# Reshaping an antibody against holo-[acyl-carrier-protein] synthase

The antibody studied here covers a patch of helices and connecting loops on a bacterial holo-[acyl-carrier-protein] synthase. This surface offers a largely hydrophobic area, a stretch of exposed backbone and a polar, acidic edge. All structures and binding effects described here are computed predictions, not experimental results.

Target sequence: MKASPFRVGIDLVAVQQVRESLERYGQRYLQRIFTDDEQSYCLSLATAQAQIASLSARFAAKEATMKVLRIERGIDWRQIEVRRWPEGYCDLVLSGEAALLAQERGICTLSLSLSHEAEYATAIVIADFF

Starting antibody variable domains: VH: EVQLLESGGDLIQPGGSLRLSCAASGVTLSEYGISWVRQAPGKGLEWVSIILPWGITYYADSVKGRFTISRDNSKNTLYLQMHSLRAEDTAVYYCARPVDGNAMDVWGKGTTVTVSS VL: DIVMTQSPSFLSASVGDRVTITCRASQGYSEYLAWYQQKPGKAPKLLIQAATSLQSGVPSRFSGSGSGTEFTLTISSLQPEDFATYYCQQRNLRTWTFGQGTKVEIK

Predicted complex (target, then binder):
Amino acid sequence: MKASPFRVGIDLVAVQQVRESLERYGQRYLQRIFTDDEQSYCLSLATAQAQIASLSARFAAKEATMKVLRIERGIDWRQIEVRRWPEGYCDLVLSGEAALLAQERGICTLSLSLSHEAEYATAIVIADFF
Amino acid sequence: EVQLLESGGDLIQPGGSLRLSCAASGVTLSEYGISWVRQAPGKGLEWVSIILPWGITYYADSVKGRFTISRDNSKNTLYLQMHSLRAEDTAVYYCARPVDGNAMDVWGKGTTVTVSS
Amino acid sequence: DIVMTQSPSFLSASVGDRVTITCRASQGYSEYLAWYQQKPGKAPKLLIQAATSLQSGVPSRFSGSGSGTEFTLTISSLQPEDFATYYCQQRNLRTWTFGQGTKVEIK
């Protein structure tokens, strides 16, 4: 029996790049890239370091997802949402054009893993197909 | 041992301006968000404003356009600049430090603002 | 914005009583609910964060429960030092909202 192919996207983000964007553009940057629920969770963390690490991990997840979807032109980044569950694990939720592209490409599920350390955040996204 | 100390409360006429200060010790304000919360005489608590570590600010609708929150990291001090004061702004003003989930675990003793003719 | 409604607004109770205070949110933001105690002339004191997590140094007779739009603070056996006003508080993205308060008095 032959297993279905998978597609993998990975992204590594320098926390400093997200920090610089946030310092330069402030709230406008947050509103453009992150959903209200993502902002609510990330900005609820107690310290600056925890906040920027959490935002950077979500930024990486969005970029990794764009690689999996093979997106060649800009879309609304908020259509790729990292949802955090009370147990602490995270899932991807797609909406709008991102969801339509996933359906068109025959993607069955998207799986996400996030990690961050001091200077970097990373995300891996795995697509499974019908 | 985090301590917050408010000052600058005064009696002021309607339409006037006033700046409150909150001096912090045992915590670096640039690493945490800090909030203003007020309480009118005999009334409940009302959130006023917050400044987050990245300098992002939010305001209650009742004070938008009239109040400005800021901080001076070199003095480790939070400010609330108030303009166009109204009688309903009469309250004790507290500064408070939020923690995870934005509950406020450290409060100052408060400073009293009275807006009266 | 979220409207937080506490009930009751006023409660008269005796030492040793079980006391229950309810807080209802107009919209369902559950994990960020906090409970505070305030005595006259004093700043509020945080009792519980994240609906159920008891702060260090807060007696175990205090407990929090609930999720979604309804939350409860319970004092299992009221003590003399517990006569105070209690507030719930929740946060959404851009606003922090307190309930109107519940005054617990001796009688």

Numbering is sequential along each chain. Antibody residues are marked heavy or light, and all others belong to the target. Each mutant is made from and compared with the parent, the best design so far, and its changes carry forward only if it becomes the new parent.

## Mutant 1: heavy D100P

Heavy Asp100, in CDR-H3, hydrogen-bonds to the backbone of Ala46 in a target loop. Binding-wise, the D100P mutant is predicted to be impaired.

Proline rests against Ala46 without that bond. Heavy Gly101 also loses its backbone bond to Ser44, and light Arg91 its bond to the Ser40 backbone. The rigid ring probably distorts CDR-H3.

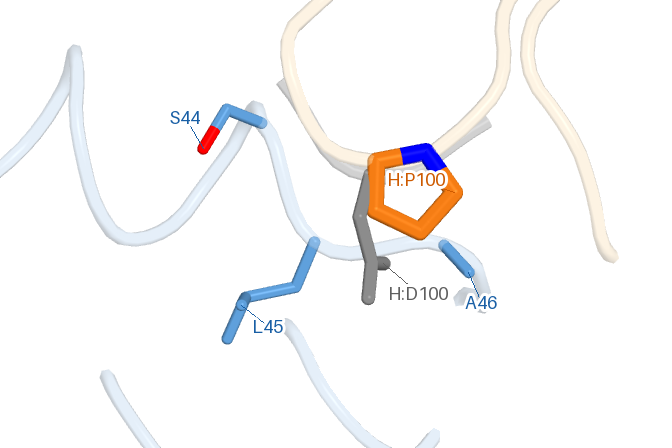
Heavy D100P beside Ser44, Leu45 and Ala46, with the old side chain gray, the new one orange and target residues blue. Each close-up shows one of several predicted models, with close polar atoms joined by dashes; the discussion ignores those that don't recur across predictions.

## Mutant 2: heavy D100G + light N92I

Heavy Asp100, the partner of Ala46, loses its side chain, while light Asn92, which has no stable target contact, becomes isoleucine. One would expect this mutant to bind far more weakly than the parent.

The model cannot place the antibody reliably. Glycine may loosen CDR-H3, but neither change is tested alone.

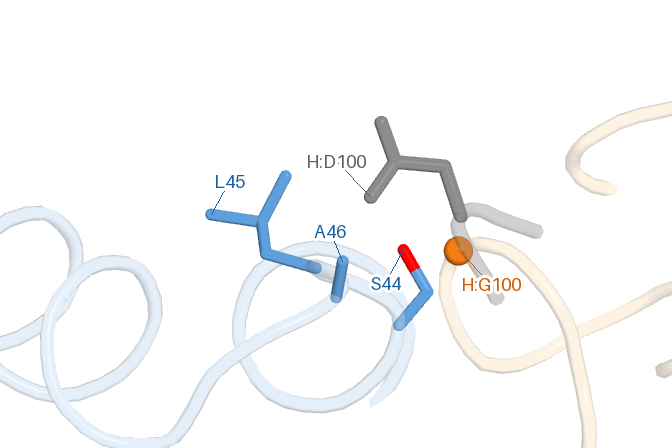
Heavy D100G beside target Ser44, Leu45 and Ala46.

## Mutant 3: heavy D100K + light E31Q + light L93R

Heavy Asp100 bonds to Ala46, light Glu31 has no steady partner, and light Leu93 lies against Asp36 and Gln39. The model suggests that these changes leave affinity much lower than before.

No dependable binding geometry emerges. Every change makes the antibody more positive, so added positive charge is apparently not enough to exploit the acidic edge.

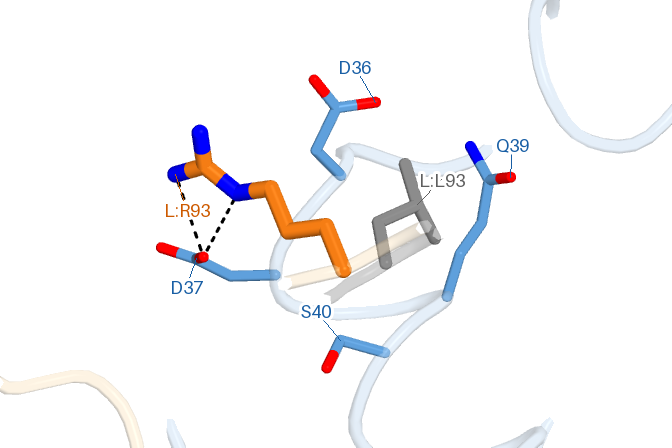
Light L93R beside target Asp36, Asp37, Gln39 and Ser40.

## Mutant 4: heavy I56R

Heavy Ile56, in CDR-H2, makes a hydrophobic contact with Leu30. With I56R applied, predicted binding is sharply reduced.

The new contacts are uncertain, but a long, charged side chain is probably a poor match for this leucine surface.

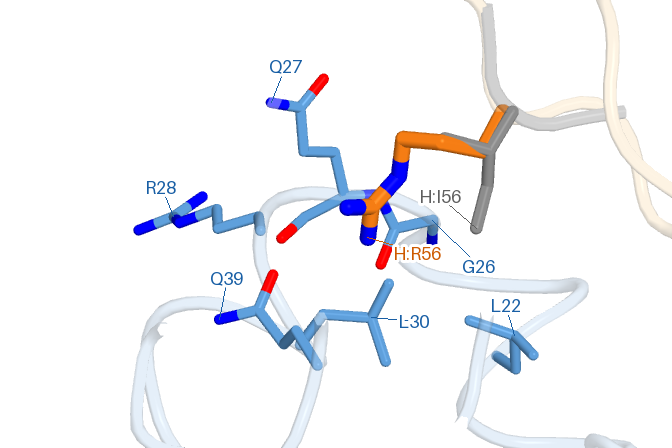
Heavy I56R laid onto the parent's pose, near target Leu22, Gln27, Arg28 and Leu30.

## Mutant 5: heavy E31M + light L93Y

Heavy Glu31 forms a backbone-to-backbone hydrogen bond with Ala48, and light Leu93 touches Asp36 and Gln39. In modelled binding, this mutant is severely impaired.

The complex is too uncertain to show why. Tyrosine might crowd the target helix, though methionine could also contribute.

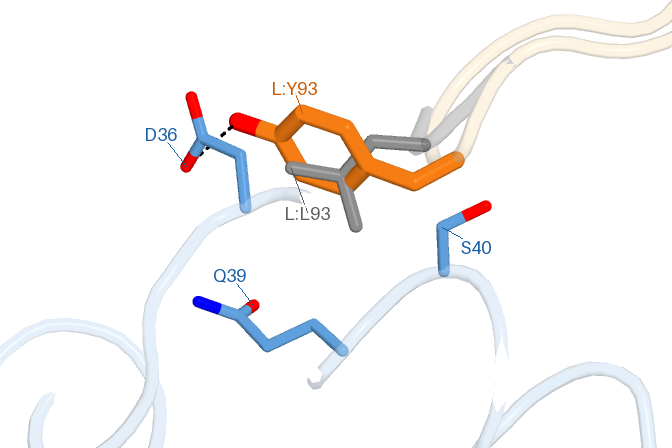
Light L93Y beside target Asp36, Gln39 and Ser40.

## Mutant 6: heavy G33F

Heavy Gly33, in CDR-H1, only grazes Ala46. One would expect G33F to hold the target much less tightly than the parent does.

The antibody finds no convincing placement. Glycine often sits where little else fits, and a phenyl ring here probably obstructs close approach.

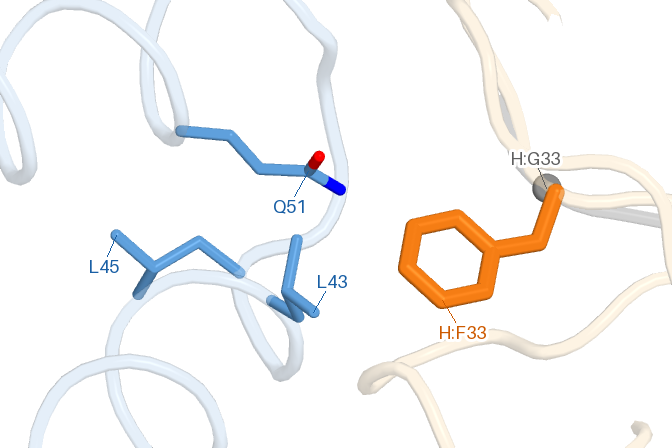
Heavy G33F beside target Leu43, Leu45 and Gln51.

## Mutant 7: heavy Y32F

Heavy Tyr32 lies against Ala46 and Thr47, and this change removes its hydroxyl. The model suggests that Y32F leaves affinity about where it was, so the parent stays.

Phenylalanine keeps the same partners, implying that the ring does the work. Added contacts from heavy Trp54 to Glu23 and light Leu93 to Ser40 bring no clear benefit.

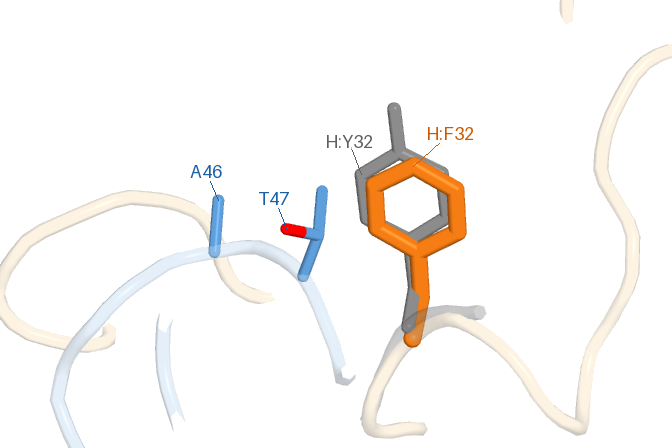
Heavy Y32F beside target Ala46 and Thr47.

## Mutant 8: heavy E31L + heavy L52Q + light Y32K

Heavy Glu31 bonds to the Ala48 backbone, heavy Leu52 meets Leu43, and light Tyr32 rests on Ser44. With these changes applied, computed binding is greatly reduced.

No trustworthy structure results. Replacing a leucine and an aromatic ring with flexible polar side chains may cost packing, but the individual effects cannot be separated.

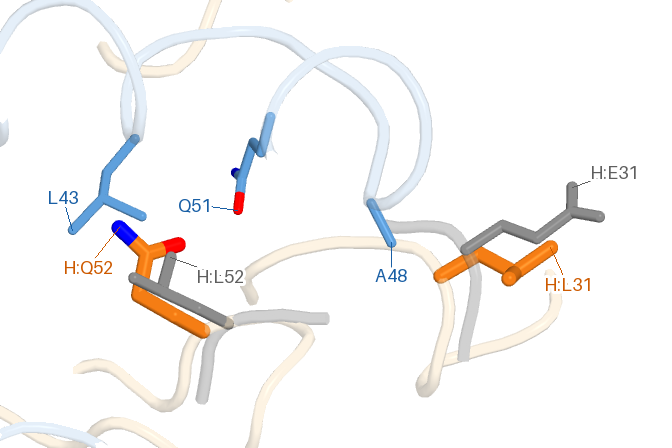
Heavy E31L + heavy L52Q beside target Leu43, Ala48 and Gln51.

## Mutant 9: heavy W54S

Heavy Trp54 nestles among Arg19, Leu22, Ala48 and Ile52 and hydrogen-bonds to Gln51. As for binding, W54S is predicted to be strongly impaired.

Serine still bonds to Gln51 but gives up the ring's packing. Its neighbors gain contacts with Gly26, Gln27 and Thr47, while heavy Tyr32 and heavy Asp100 let go of Ala46. Polar bonds apparently cannot replace a ring lodged between these helices.

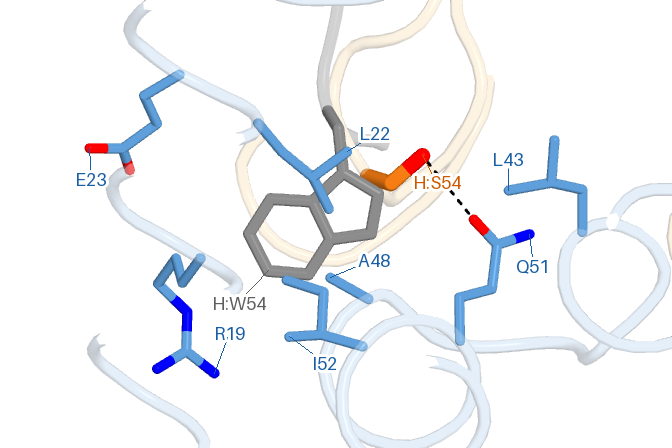
Heavy W54S among target Arg19, Leu22, Ala48, Gln51 and Ile52.

## Mutant 10: light L93W

Light Leu93, in CDR-L3, sits against Asp36 and Gln39. One would expect L93W to bind more weakly than the parent.

Tryptophan keeps Asp36 but trades Gln39 for Ser40, and light Arg91 gains contact with Ser44. The bulkier side chain may fit this helix face less well.

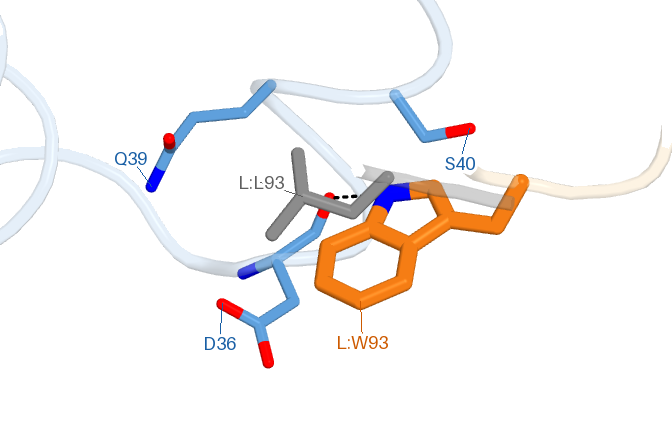
Light L93W beside target Asp36, Gln39 and Ser40.

## Mutant 11: heavy L52E + heavy N102D + light L93I

Heavy Leu52 touches Leu43, heavy Asn102 touches Ser44, and light Leu93 meets Asp36 and Gln39. The model suggests that this combination leaves affinity far lower than before.

The binding geometry is unresolved. Burying new carboxylates near uncharged residues could be costly, although no single change can be blamed.

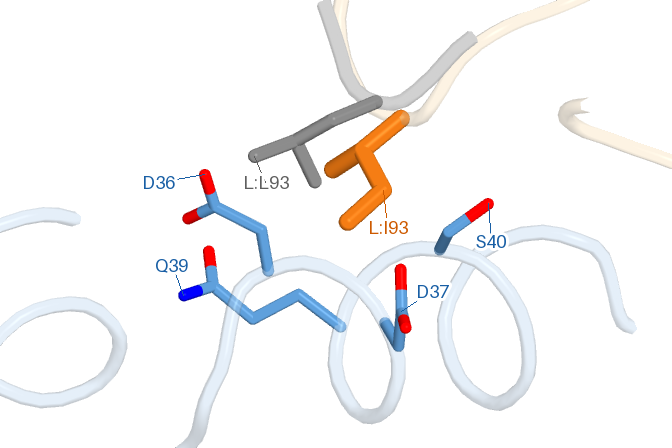
Light L93I laid onto the parent's pose, near target Asp36, Asp37, Gln39 and Ser40.

## Mutant 12: heavy D100E

Heavy Asp100, bonded to the Ala46 backbone, grows by a methylene group. With D100E applied, predicted binding is roughly maintained, and the parent stays.

Glutamate leans on Leu45 instead, and heavy Trp54 loses its bond to Gln51. The Ala46 bond thus seems replaceable. Since glutamate is the only substitute tolerated here so far, acidic character may matter more.

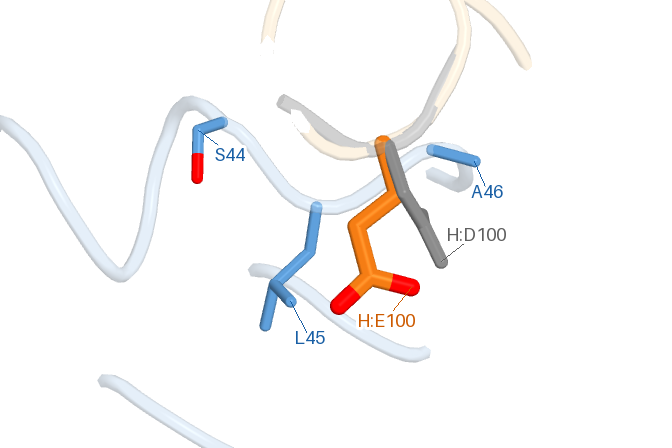
Heavy D100E beside target Ser44, Leu45 and Ala46.

## Mutant 13: heavy E31K + light R91P

Heavy Glu31 pairs with the Ala48 backbone, while light Arg91 hydrogen-bonds to the backbone and side chain of Ser40. Binding-wise, the modelled mutant is impaired.

Lysine preserves the backbone bond, but proline has no stable target contact. Heavy Tyr32 also leaves Ala46, and light Leu93 leaves Gln39. These losses may outweigh new packing at Glu23 and Asp36, though either change could be responsible.

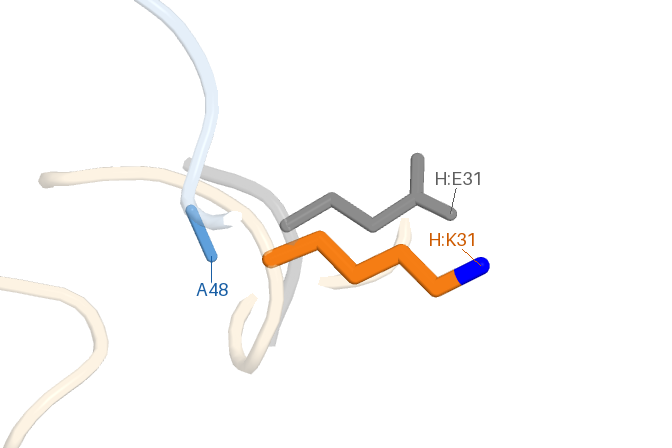
Heavy E31K beside target Ala48.

## Mutant 14: heavy V99A + light Q55R

Heavy Val99 only brushes Ser44 and Ala46, and light Gln55, in CDR-L2, has no steady target partner. One would expect this mutant to bind more tightly than the parent. It becomes the new parent.

Alanine remains marginal to the interface, and arginine finds no lasting contact. Heavy Trp54 gains Glu23 and light Leu93 gains Ser40, but that also happens without benefit in mutant 7. The contacts do not explain this result.

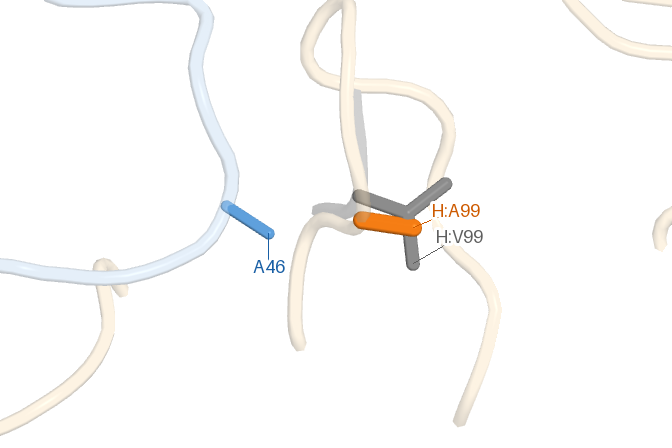
Heavy V99A beside target Ala46.

## Mutant 15: heavy G101Y

Heavy Gly101 makes a backbone-to-backbone hydrogen bond with Ser44. The model suggests that G101Y leaves affinity higher than before, and this mutant becomes the parent.

Tyrosine keeps that bond. Elsewhere, heavy Tyr58 touches and hydrogen-bonds to Gln27 and heavy Ile56 reaches Gly26, while heavy Leu52 leaves Leu43 and light Leu93 leaves Ser40. The gain may come from the antibody settling differently on the surface.

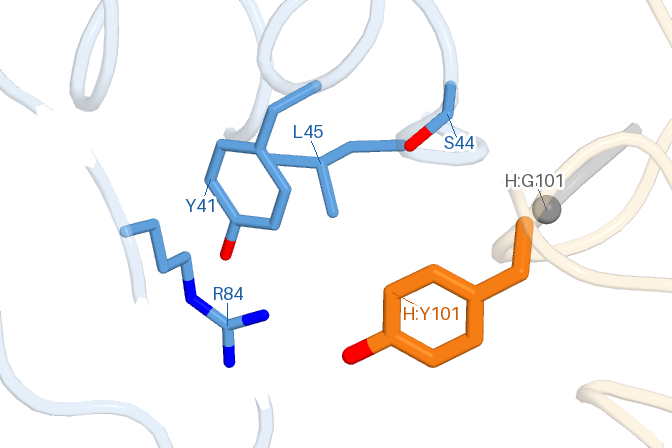
Heavy G101Y beside target Tyr41, Ser44, Leu45 and Arg84.

## Mutant 16: heavy W54F

Heavy Trp54 still sits among Arg19, Leu22, Ala48 and Ile52 and bonds to Gln51. With W54F applied, binding is expected to be largely maintained, so the parent stays.

Phenylalanine loses the hydrogen bond but keeps the packing and adds Glu23, while heavy Glu31 settles against Ala48. Read alongside W54S, this suggests that the hydrophobic ring matters more than the bond.

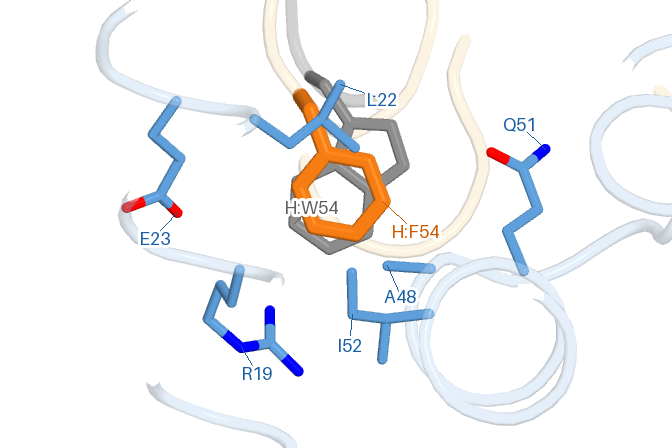
Heavy W54F among target Arg19, Leu22, Glu23, Ala48, Gln51 and Ile52.

## Mutant 17: heavy W54F + light R91S + light N92K

In the parent, heavy Trp54 lies between the helices bearing Leu22 and Ile52, light Arg91 now bonds to the Leu43 backbone, and light Asn92 has no stable partner. In predicted binding, this mutant is improved, and all its changes are kept.

Phenylalanine retains the packing, while light Ser91 makes no steady contact. Light Lys92 forms a salt bridge with Asp37 and touches Ser40. Light Glu31 forms another with Arg84, which loses its hydrogen bond to light Tyr32. Heavy Leu52 regains Leu43, and heavy Tyr101 meets Tyr41. Because W54F alone is about neutral, the light changes probably drive the gain, perhaps through the new charge pairs, but neither is isolated.

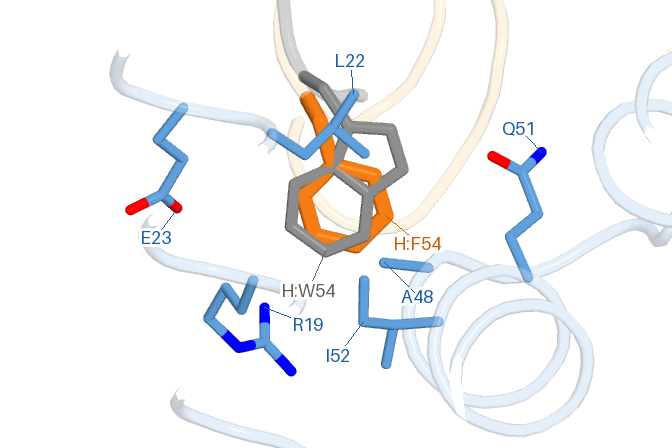
Heavy W54F with target Arg19, Leu22, Glu23, Ala48, Gln51 and Ile52.

## The resulting antibody

Mutant 17 is the best design overall, carrying heavy W54F + V99A + G101Y and light Q55R + R91S + N92K. It is predicted to bind far better than the starting antibody, and its interface is modelled with confidence.

Final sequence: VH: EVQLLESGGDLIQPGGSLRLSCAASGVTLSEYGISWVRQAPGKGLEWVSIILPFGITYYADSVKGRFTISRDNSKNTLYLQMHSLRAEDTAVYYCARPADYNAMDVWGKGTTVTVSS VL: DIVMTQSPSFLSASVGDRVTITCRASQGYSEYLAWYQQKPGKAPKLLIQAATSLRSGVPSRFSGSGSGTEFTLTISSLQPEDFATYYCQQSKLRTWTFGQGTKVEIK

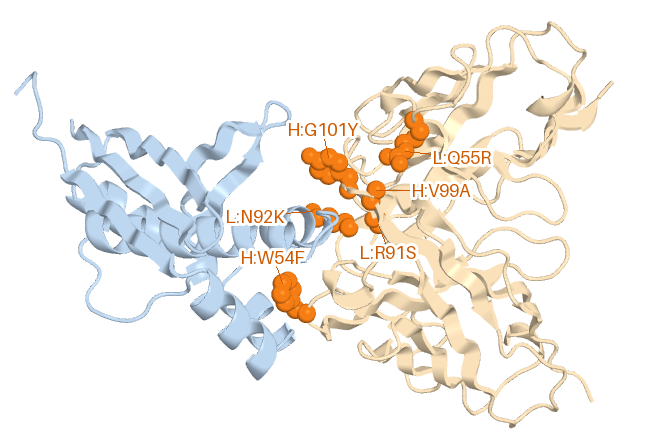
The whole final complex, with the target pale blue, the antibody pale orange and side chains that differ from the start as orange spheres.

## What this target wants from a binder

On the hydrophobic area, the predictions favor an aromatic ring at heavy 54, set among Arg19, Leu22, Ala48 and Ile52. Aliphatic side chains at heavy 52 and 56 support it by covering Leu43 and Leu30.

Along the exposed backbone, they favor main-chain hydrogen bonds from heavy 31 to Ala48 and from heavy 101 to Ser44, with tyrosine preferred over glycine at heavy 101. They also favor a ring at heavy 32, glycine at heavy 33 and an acidic residue at heavy 100.

At the polar edge, the best model keeps light Leu93 and pairs light Lys92 with Asp37 and light Glu31 with Arg84. Heavy Ala99 and light Arg55 are favored as a pair, for reasons the contacts do not reveal.

The predictions argue against serine at heavy 54, arginine at heavy 56, proline at heavy 100, and bulky rings at heavy 33 or light 93. New charges at the interface appear most useful where they can reach an opposite charge without displacing existing packing.